# Helical minibinder variants against NADH-quinone oxidoreductase subunit C

A tryptophan on a helix marked this site on bacterial NADH-quinone oxidoreductase subunit C, with charged residues on one side and a largely hydrophobic patch on the other.

Target sequence: MSEHGILEGLSGPPPTPAVSRAATADLSALAERLGERLLASDDGAGRREPTGLVDRAAIVEAARFLKEARGYQFLRSVTAVDYLGSEPRFQVVYHFTAIPAAALAGDARASAADPTRLLCLKAPLPAEDPVIDTLTGLYPTANWHERETYDLFGIEFAGHPDLRRILLPNDYEGFPLRKDHPQKYEEIAFSFNQDEVYASKPFAKE

Starting binder: SQSEKEFKEIEELAKNPTQENAEKLLELAKKTKDMDVAGRALSVVIKKMPGVDERIIYQLMLVIEEKAKQ

Predicted structure:
């Protein structure tokens, strides 16, 4: 297959430089702050948000820097990935957003020079000790994001003020998004009391 | 209880991921006295309603931050 044929039809406009440069610069500044504790980085090549792989011990420092020095006032999401068969087995995935006041107010013209920025941090966790410090001291929304991640994956957020299930029934056994979670057990738990469970456990109806 | 009614409303609204329903979730989060209801509303909009105006997500986050101060 010729190199010329592969590039035809895939040639597109260059990445959006303002958005990519702004968040990429933030990731570079974080790298300077964390040193070796930023284990890897990927600028996303204009197709994805810049992403940093951070030692779990540095996650609070990283998040504080993004919030206080770089303007990432929102923790948009916390979730996880289970790499069963690999060590570290889990990654916690965080998305942070910096939104200029004009963009938040809906003033698209004013925000063109100071665009919304999205940045991803991932923190690997070992299978035997899937624990990372809570971000609830920095981002109140982390309270519920972290509880959902705990509920589905069994990742513990040290220092969380009320780490308890929010999606699944309190008596549910195990963590359904872990790849070694038995599917038959999950079906039995939901099939017997589906309507009652859905009325009291919002996730169960999704 | 009131919280149970609010959770049921969230699940019903989530079935149709429209801008109108996302706005109803925002209003529910503003009115509720249960922080878990507000948190669930945010999660539903983020995970179940990717086509709605992103500003609703950030308004939900601001609502939660204000409630957490109280």
């Amino acid at each position: 297959m010729s190199e010329h044929g592969i590039l035809e039809g895939l040639s597109g406009p260059p990445p959006t430089p303002a958005v990519s440069r702004a968040a990429t610069a933030d990731l570079s500044a974080l790298a300077e702050r964390l040193g070796e504790r930023l284990l890897a980085s990927d600028d996303g090549a204009g197709r994805r948000e810049p992403t940093g792989l951070v030692d779990r011990a540095a996650i609070v420092e990283a998040a504080r820097f993004l919030k206080e020095a770089r303007g990432y006032q929102f923790l948009r999401s916390v979730t996880a990935v289970d790499y069963l068969g690999s060590e570290p087995r889990f990654q916690v995935v965080y998305h942070f957003t910096a939104i200029p006041a004009a963009a938040l107010a809906g003033d698209a013209r004013a925000s063109a020079a100071d665009p919304t920025r999205l940045l991803c941090l991932k923190a690997p966790l070992p299978a035997e000790d899937p624990v990372i410090d809570t971000l609830t001291g920095l981002y109140p929304t982390a309270n519920w994001h972290e509880r959902e991640t705990y509920d589905l994956f069994g990742i513990e957020f040290a220092g969380h003020p009320d780490l308890r299930r929010i999606l699944l029934p309190n008596d549910y056994e195990g963590f359904p998004l872990r790849k070694d979670h038995p599917q038959k057990y999950e079906e039995i738990a939901f099939s017997f009391n589906q309507d009652e469970v859905y009325a009291s456990k919002p996730f169960a109806k999704e | 209880s009131q919280s149970e009614k609010e959770f049921k409303e969230i699940e019903e609204l989530a079935k149709n991921p429209t801008q109108e329903n996302a706005e109803k979730l925002l209003e529910l989060a503003k009115k509720t006295k249960d922080m878990d209801v507000a948190g669930r509303a945010l999660s539903v909009v983020i995970k179940k309603m990717p086509g709605v105006d992103e500003r609703i997500i950030y308004q939900l986050m601001l609502v939660i931050e204000e409630k957490a101060k109280q």

All structures and binding effects described here were inferred by computation, not observed. The 70-residue binder met the target through helices 3 and 4. Below, residues numbered up to 70 are the binder's, and those with higher numbers are the target's. Each variant was compared with the parent sequence, the best design at that point.

## 1. D36A + Y58R

On helix 3, D36 hydrogen-bonded to target W144 and formed salt bridges with R147 and R164. On helix 4, Y58 lay against target F74, T97, I99 and L104. The predicted effect was strongly negative. No reliable complex was modelled, and the two changes could not be judged separately.

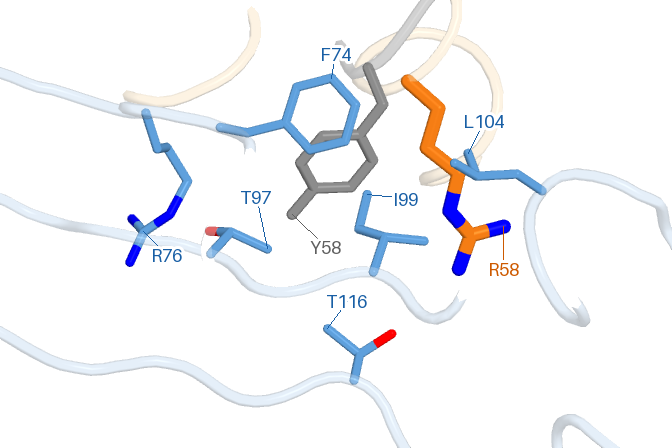
Y58R near target F74, T97, I99 and L104, with the old side chain gray, the new one orange and target residues blue. The close-ups each come from a single predicted structure, whose polar contacts are dashed; the discussion ignores those that don't recur across predictions.

## 2. D36M

Only the aspartate facing target W144, R147 and R164 was changed. The variant was predicted to bind much more weakly. Methionine touched W144 and I166, but the binder shifted and gave up several contacts elsewhere. Hydrophobic contact apparently could not replace the carboxylate's salt bridges and hydrogen bond.

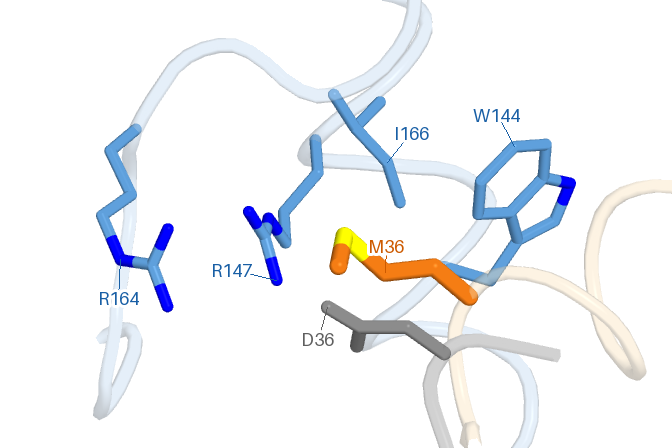
D36M with target W144, R147, R164 and I166.

## 3. D36Y + L62F

Aromatic rings replaced the arginine-paired D36 and helix 4's L62, which touched target F74. This variant ranked far lower. It had no dependable binding geometry, though the missing charge at position 36 was a plausible cause.

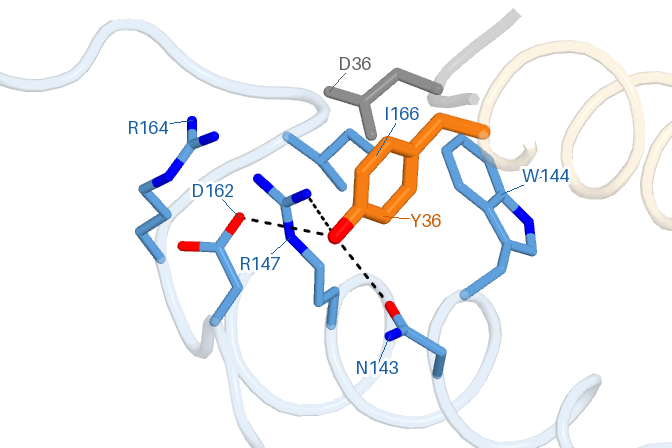
D36Y with target W144, R147 and R164.

## 4. M61L + L62I

On helix 4, M61 reached target F74, L75, R76 and T141, while L62 met F74. The predicted effect was positive, and the variant became the parent sequence.

L61 kept only F74, and I62 touched L104. Elsewhere, R40 gained a salt bridge to target E148, D36 settled against W144, and I46 met R76. The branched pair may have let helix 3 seat better, but neither change was tried alone.

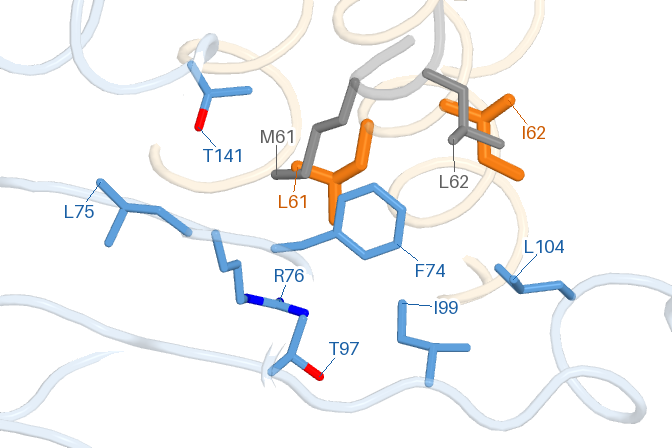
M61L + L62I with target F74, L75, R76, L104 and T141.

## 5. I46V + E65N

I46 on helix 3 contacted target R76 and S77, and E65 on helix 4 contacted F74 and P140. Together the changes were predicted to strengthen binding, and both were kept. V46 retained R76, and N65 retained both neighbours. The contacts did not explain the gain, although removing a charge beside nonpolar residues might have helped.

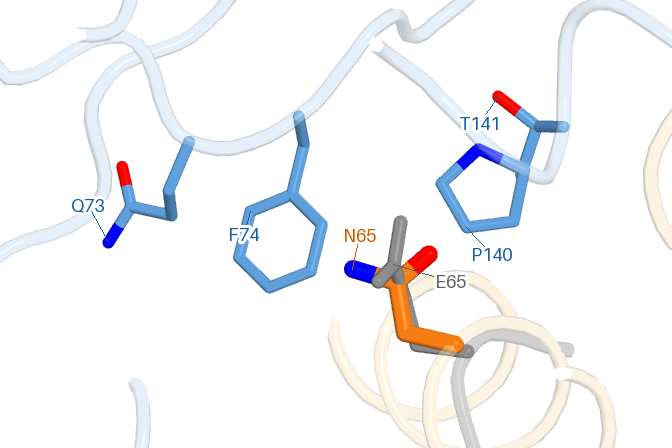
E65N with target Q73, F74, P140 and T141.

## 6. D36N + Y58E

D36 engaged target W144, I166, R147 and R164, while Y58 touched I99 and A103 and hydrogen-bonded to T116. The variant ranked far lower. The binder moved, N36 only grazed its neighbours, and E58 kept just I99. Asparagine is close to aspartate in shape, which suggested that charge mattered, but a glutamate beside the hydrophobic patch could also have been costly.

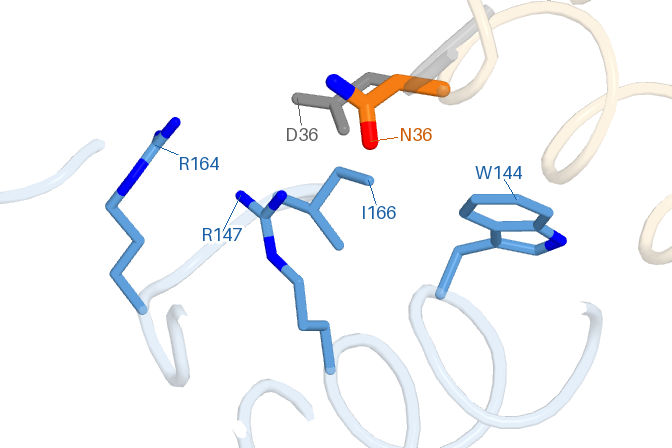
D36N with target W144, R147, R164 and I166.

## 7. M35F

M35 on helix 3 rested on target W144. With phenylalanine there, the design was predicted to bind more tightly and became the parent sequence.

The ring lay against target P140 and N143, while F7 from binder helix 1 took up contact with W144, and I64 reached P140. The benefit probably came from this fuller coverage of the surface around the tryptophan.

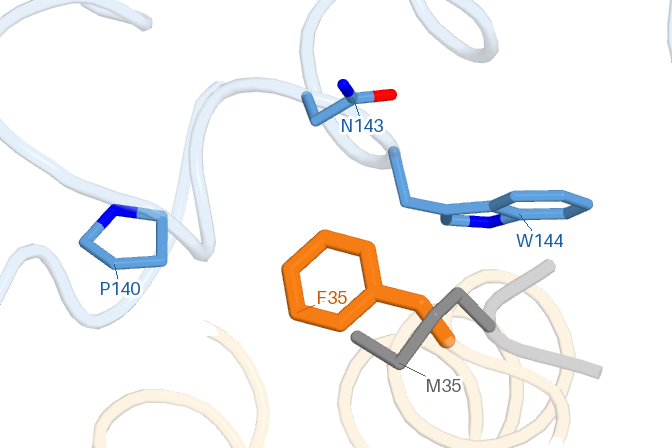
M35F with target P140, N143 and W144.

## 8. K47L + I64M

K47 on helix 3 formed a salt bridge with target E148 and a hydrogen bond to the V78 backbone. I64 on helix 4 touched P140 and T141. The pair was predicted to weaken binding greatly.

L47 found no lasting partner, and both M64 and F35 were out of contact with P140. New hydrogen bonds from the G39 backbone and S43 to target W144 apparently did not compensate.

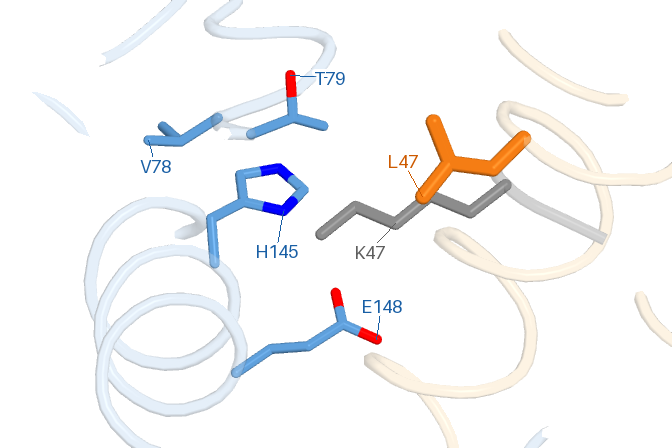
K47L with target V78, T79, H145 and E148.

## 9. R55N + Y58F

R55 on helix 4 brushed target A103 through G106, and Y58 leaned on I99. The predicted effect was about neutral, so the parent sequence stayed. N55 made no stable contact, while F58 touched I99 and T116. Neither the arginine nor the tyrosine hydroxyl seemed essential.

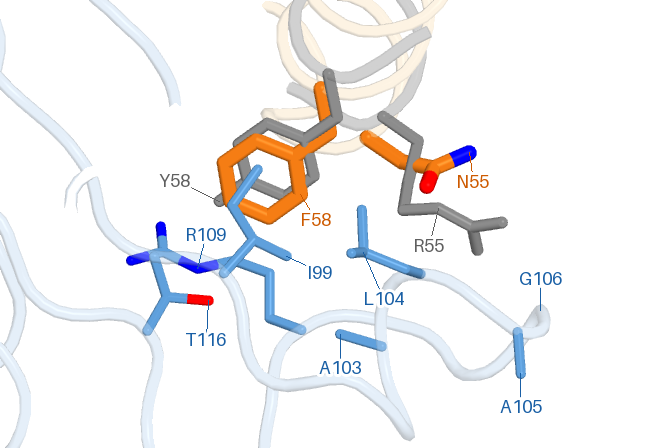
R55N + Y58F with target I99, A103 through G106, and T116.

## 10. F35L + L61F

F35 covered target P140 and N143, and L61 sat against F74. Much weaker binding was predicted. L35 contacted W144 instead, and the contacts that F7 and I64 had gained with M35F disappeared. F61 reached F74, L75, R76 and I99, but I62 lost F74. Undoing the arrangement around F35 was a likely cost, though the ring at 61 may have contributed.

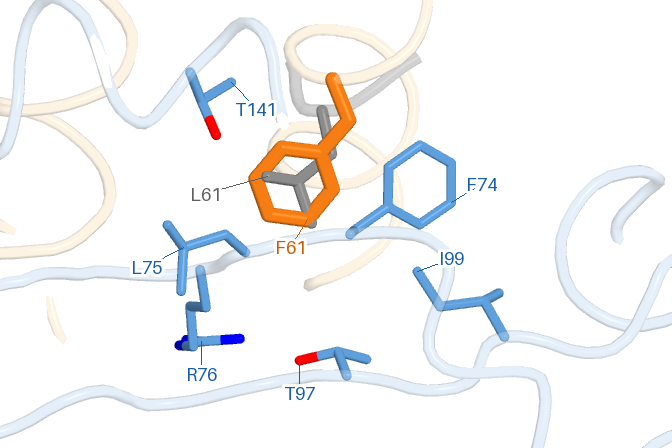
L61F with target F74, L75, R76 and I99.

## 11. S43H + L61Y

S43 on helix 3 hydrogen-bonded to target E148, and L61 touched F74. The predicted effect was strongly negative. H43 kept the hydrogen bond, and Y61 added one to the R76 backbone. However, the binder shifted, separating R40 from E148, F7 from W144 and F35 from P140. The added bulk may have unseated it.

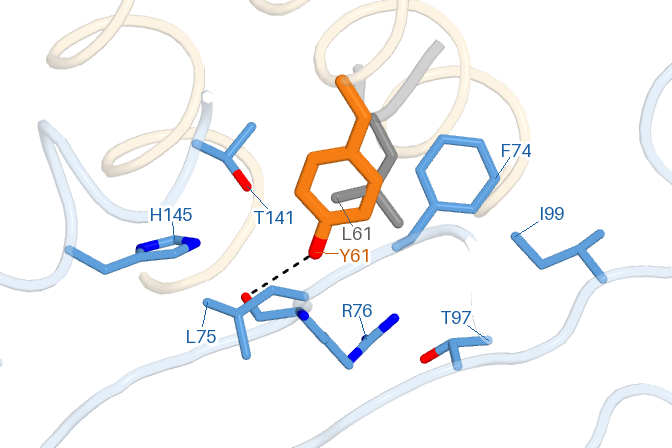
L61Y with target F74, R76 and T141.

## 12. D36W + A68M

D36 lay against target W144 and paired with R147, while A68, near the end of helix 4, touched P140. The variant ranked far lower and could not be placed reliably on the target. This fitted the earlier losses of the aspartate, although the methionine's share was unknown.

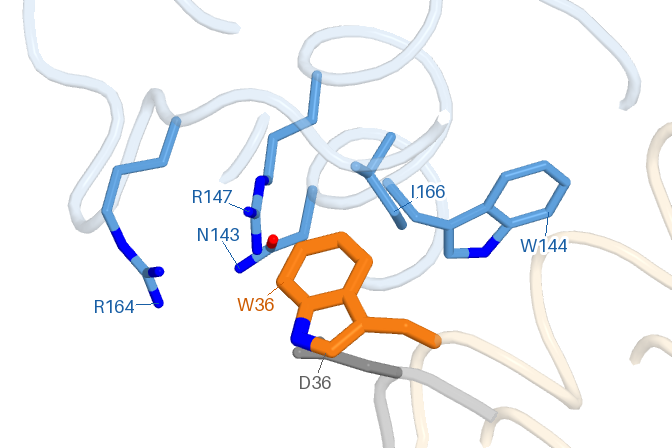
D36W with target W144, R147 and R164.

## 13. R55Y + A68S

R55 skimmed target A103 through G106, and A68 met P140. The variant ranked about level and was not carried forward. Y55 contacted A105 and G106, S68 kept P140, and binder Q59 gained a hydrogen bond to the L104 backbone. Extra contacts along this edge appeared to add little.

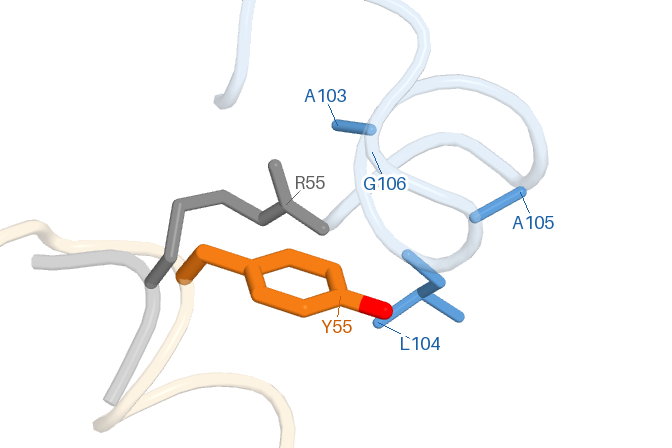
R55Y with target A103, L104, A105 and G106.

## 14. V46E + Y58K

V46 rested against target R76, and Y58 against I99. These changes were predicted to weaken binding sharply. E46 formed a salt bridge with R76, K58 kept I99 and hydrogen-bonded to T116, and I64 lost P140. The contacts hardly explained so large a drop. Partly burying two charges may have cost more than the new bonds returned.

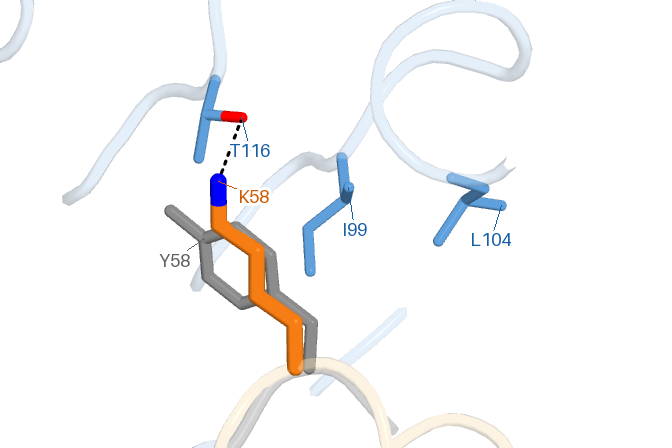
Y58K with target I99, L104 and T116.

## 15. K47Y + I57Q

K47 linked target E148 and the V78 backbone, while I57 on helix 4 lay along R76. The variant was predicted to bind far more weakly, and no trustworthy complex emerged. As in variant 8, losing the lysine's charge was a possible cause, but a second change accompanied it.

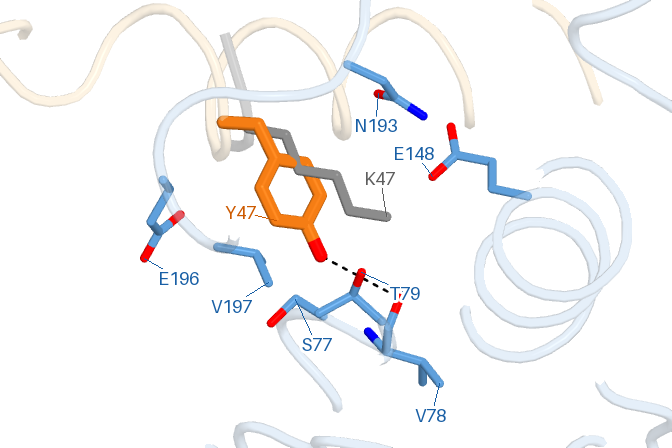
K47Y with target V78, T79 and E148.

## 16. Y58H + L61Y

Y58 touched target I99, and L61 touched F74. Predicted binding was essentially unchanged, and the parent sequence stayed. H58 met I99 and L104, and Y61 spread over F74, R76, T97 and I99. Meanwhile I62 lost F74 and L104, and N65 lost F74, so gains and losses may have cancelled. Tolerance of Y61 here pointed to S43H, or that particular pairing, as the difficulty in variant 11.

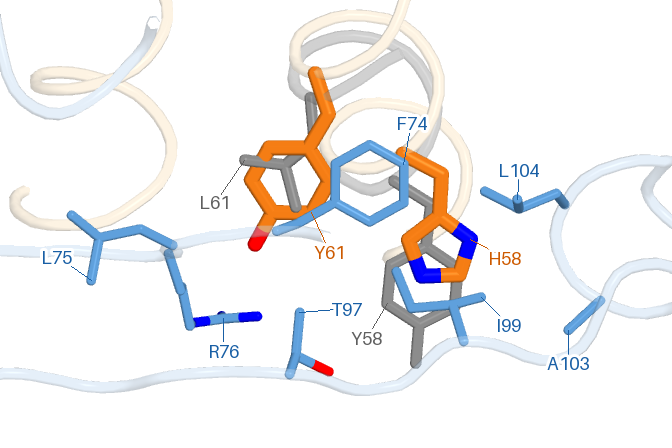
Y58H + L61Y with target F74, R76, T97, I99 and L104.

## The final design and what the target favored

Variant 7 was the best overall. It carried M35F + I46V + M61L + L62I + E65N and ranked far higher than the start, with a confidently modelled interface.

Final binder: SQSEKEFKEIEELAKNPTQENAEKLLELAKKTKDFDVAGRALSVVVKKMPGVDERIIYQLLIVINEKAKQ

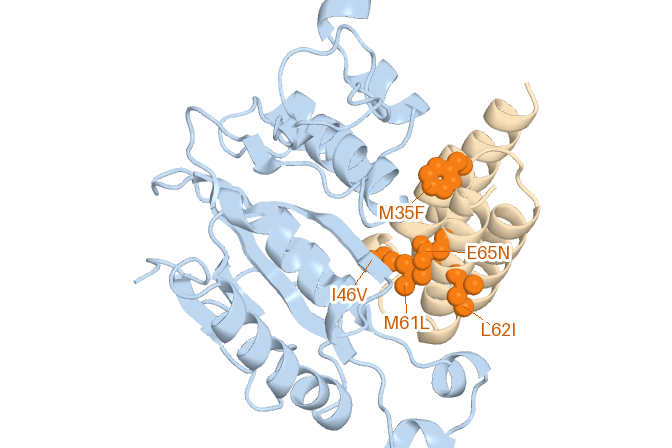
The final complex, with the target pale blue, the binder pale orange and side chains that differ from the start as orange spheres.

On helix 3, the predictions favored complementary polar groups: aspartate at 36 for target R147, and R40, a small S43 and K47 around target E148. They preferred phenylalanine at 35 against P140 and N143, with binder F7 covering W144. L42, never varied, lay against T141 and H145. Only positions 35 and 36 were probed by single changes.

Elsewhere they favored mostly uncharged packing: V46 and I57 along target R76, which binder E54 already paired with, and a ring at 58 on I99. L61 and I62 covered F74, while I64, N65 and a small residue at 68 surrounded P140. Position 55 appeared permissive.

The predictions argued most clearly against replacing D36. On the evidence of paired changes, they also disfavored removing K47, enlarging S43, and placing charges at 46 or 58, even when a new salt bridge or hydrogen bond formed.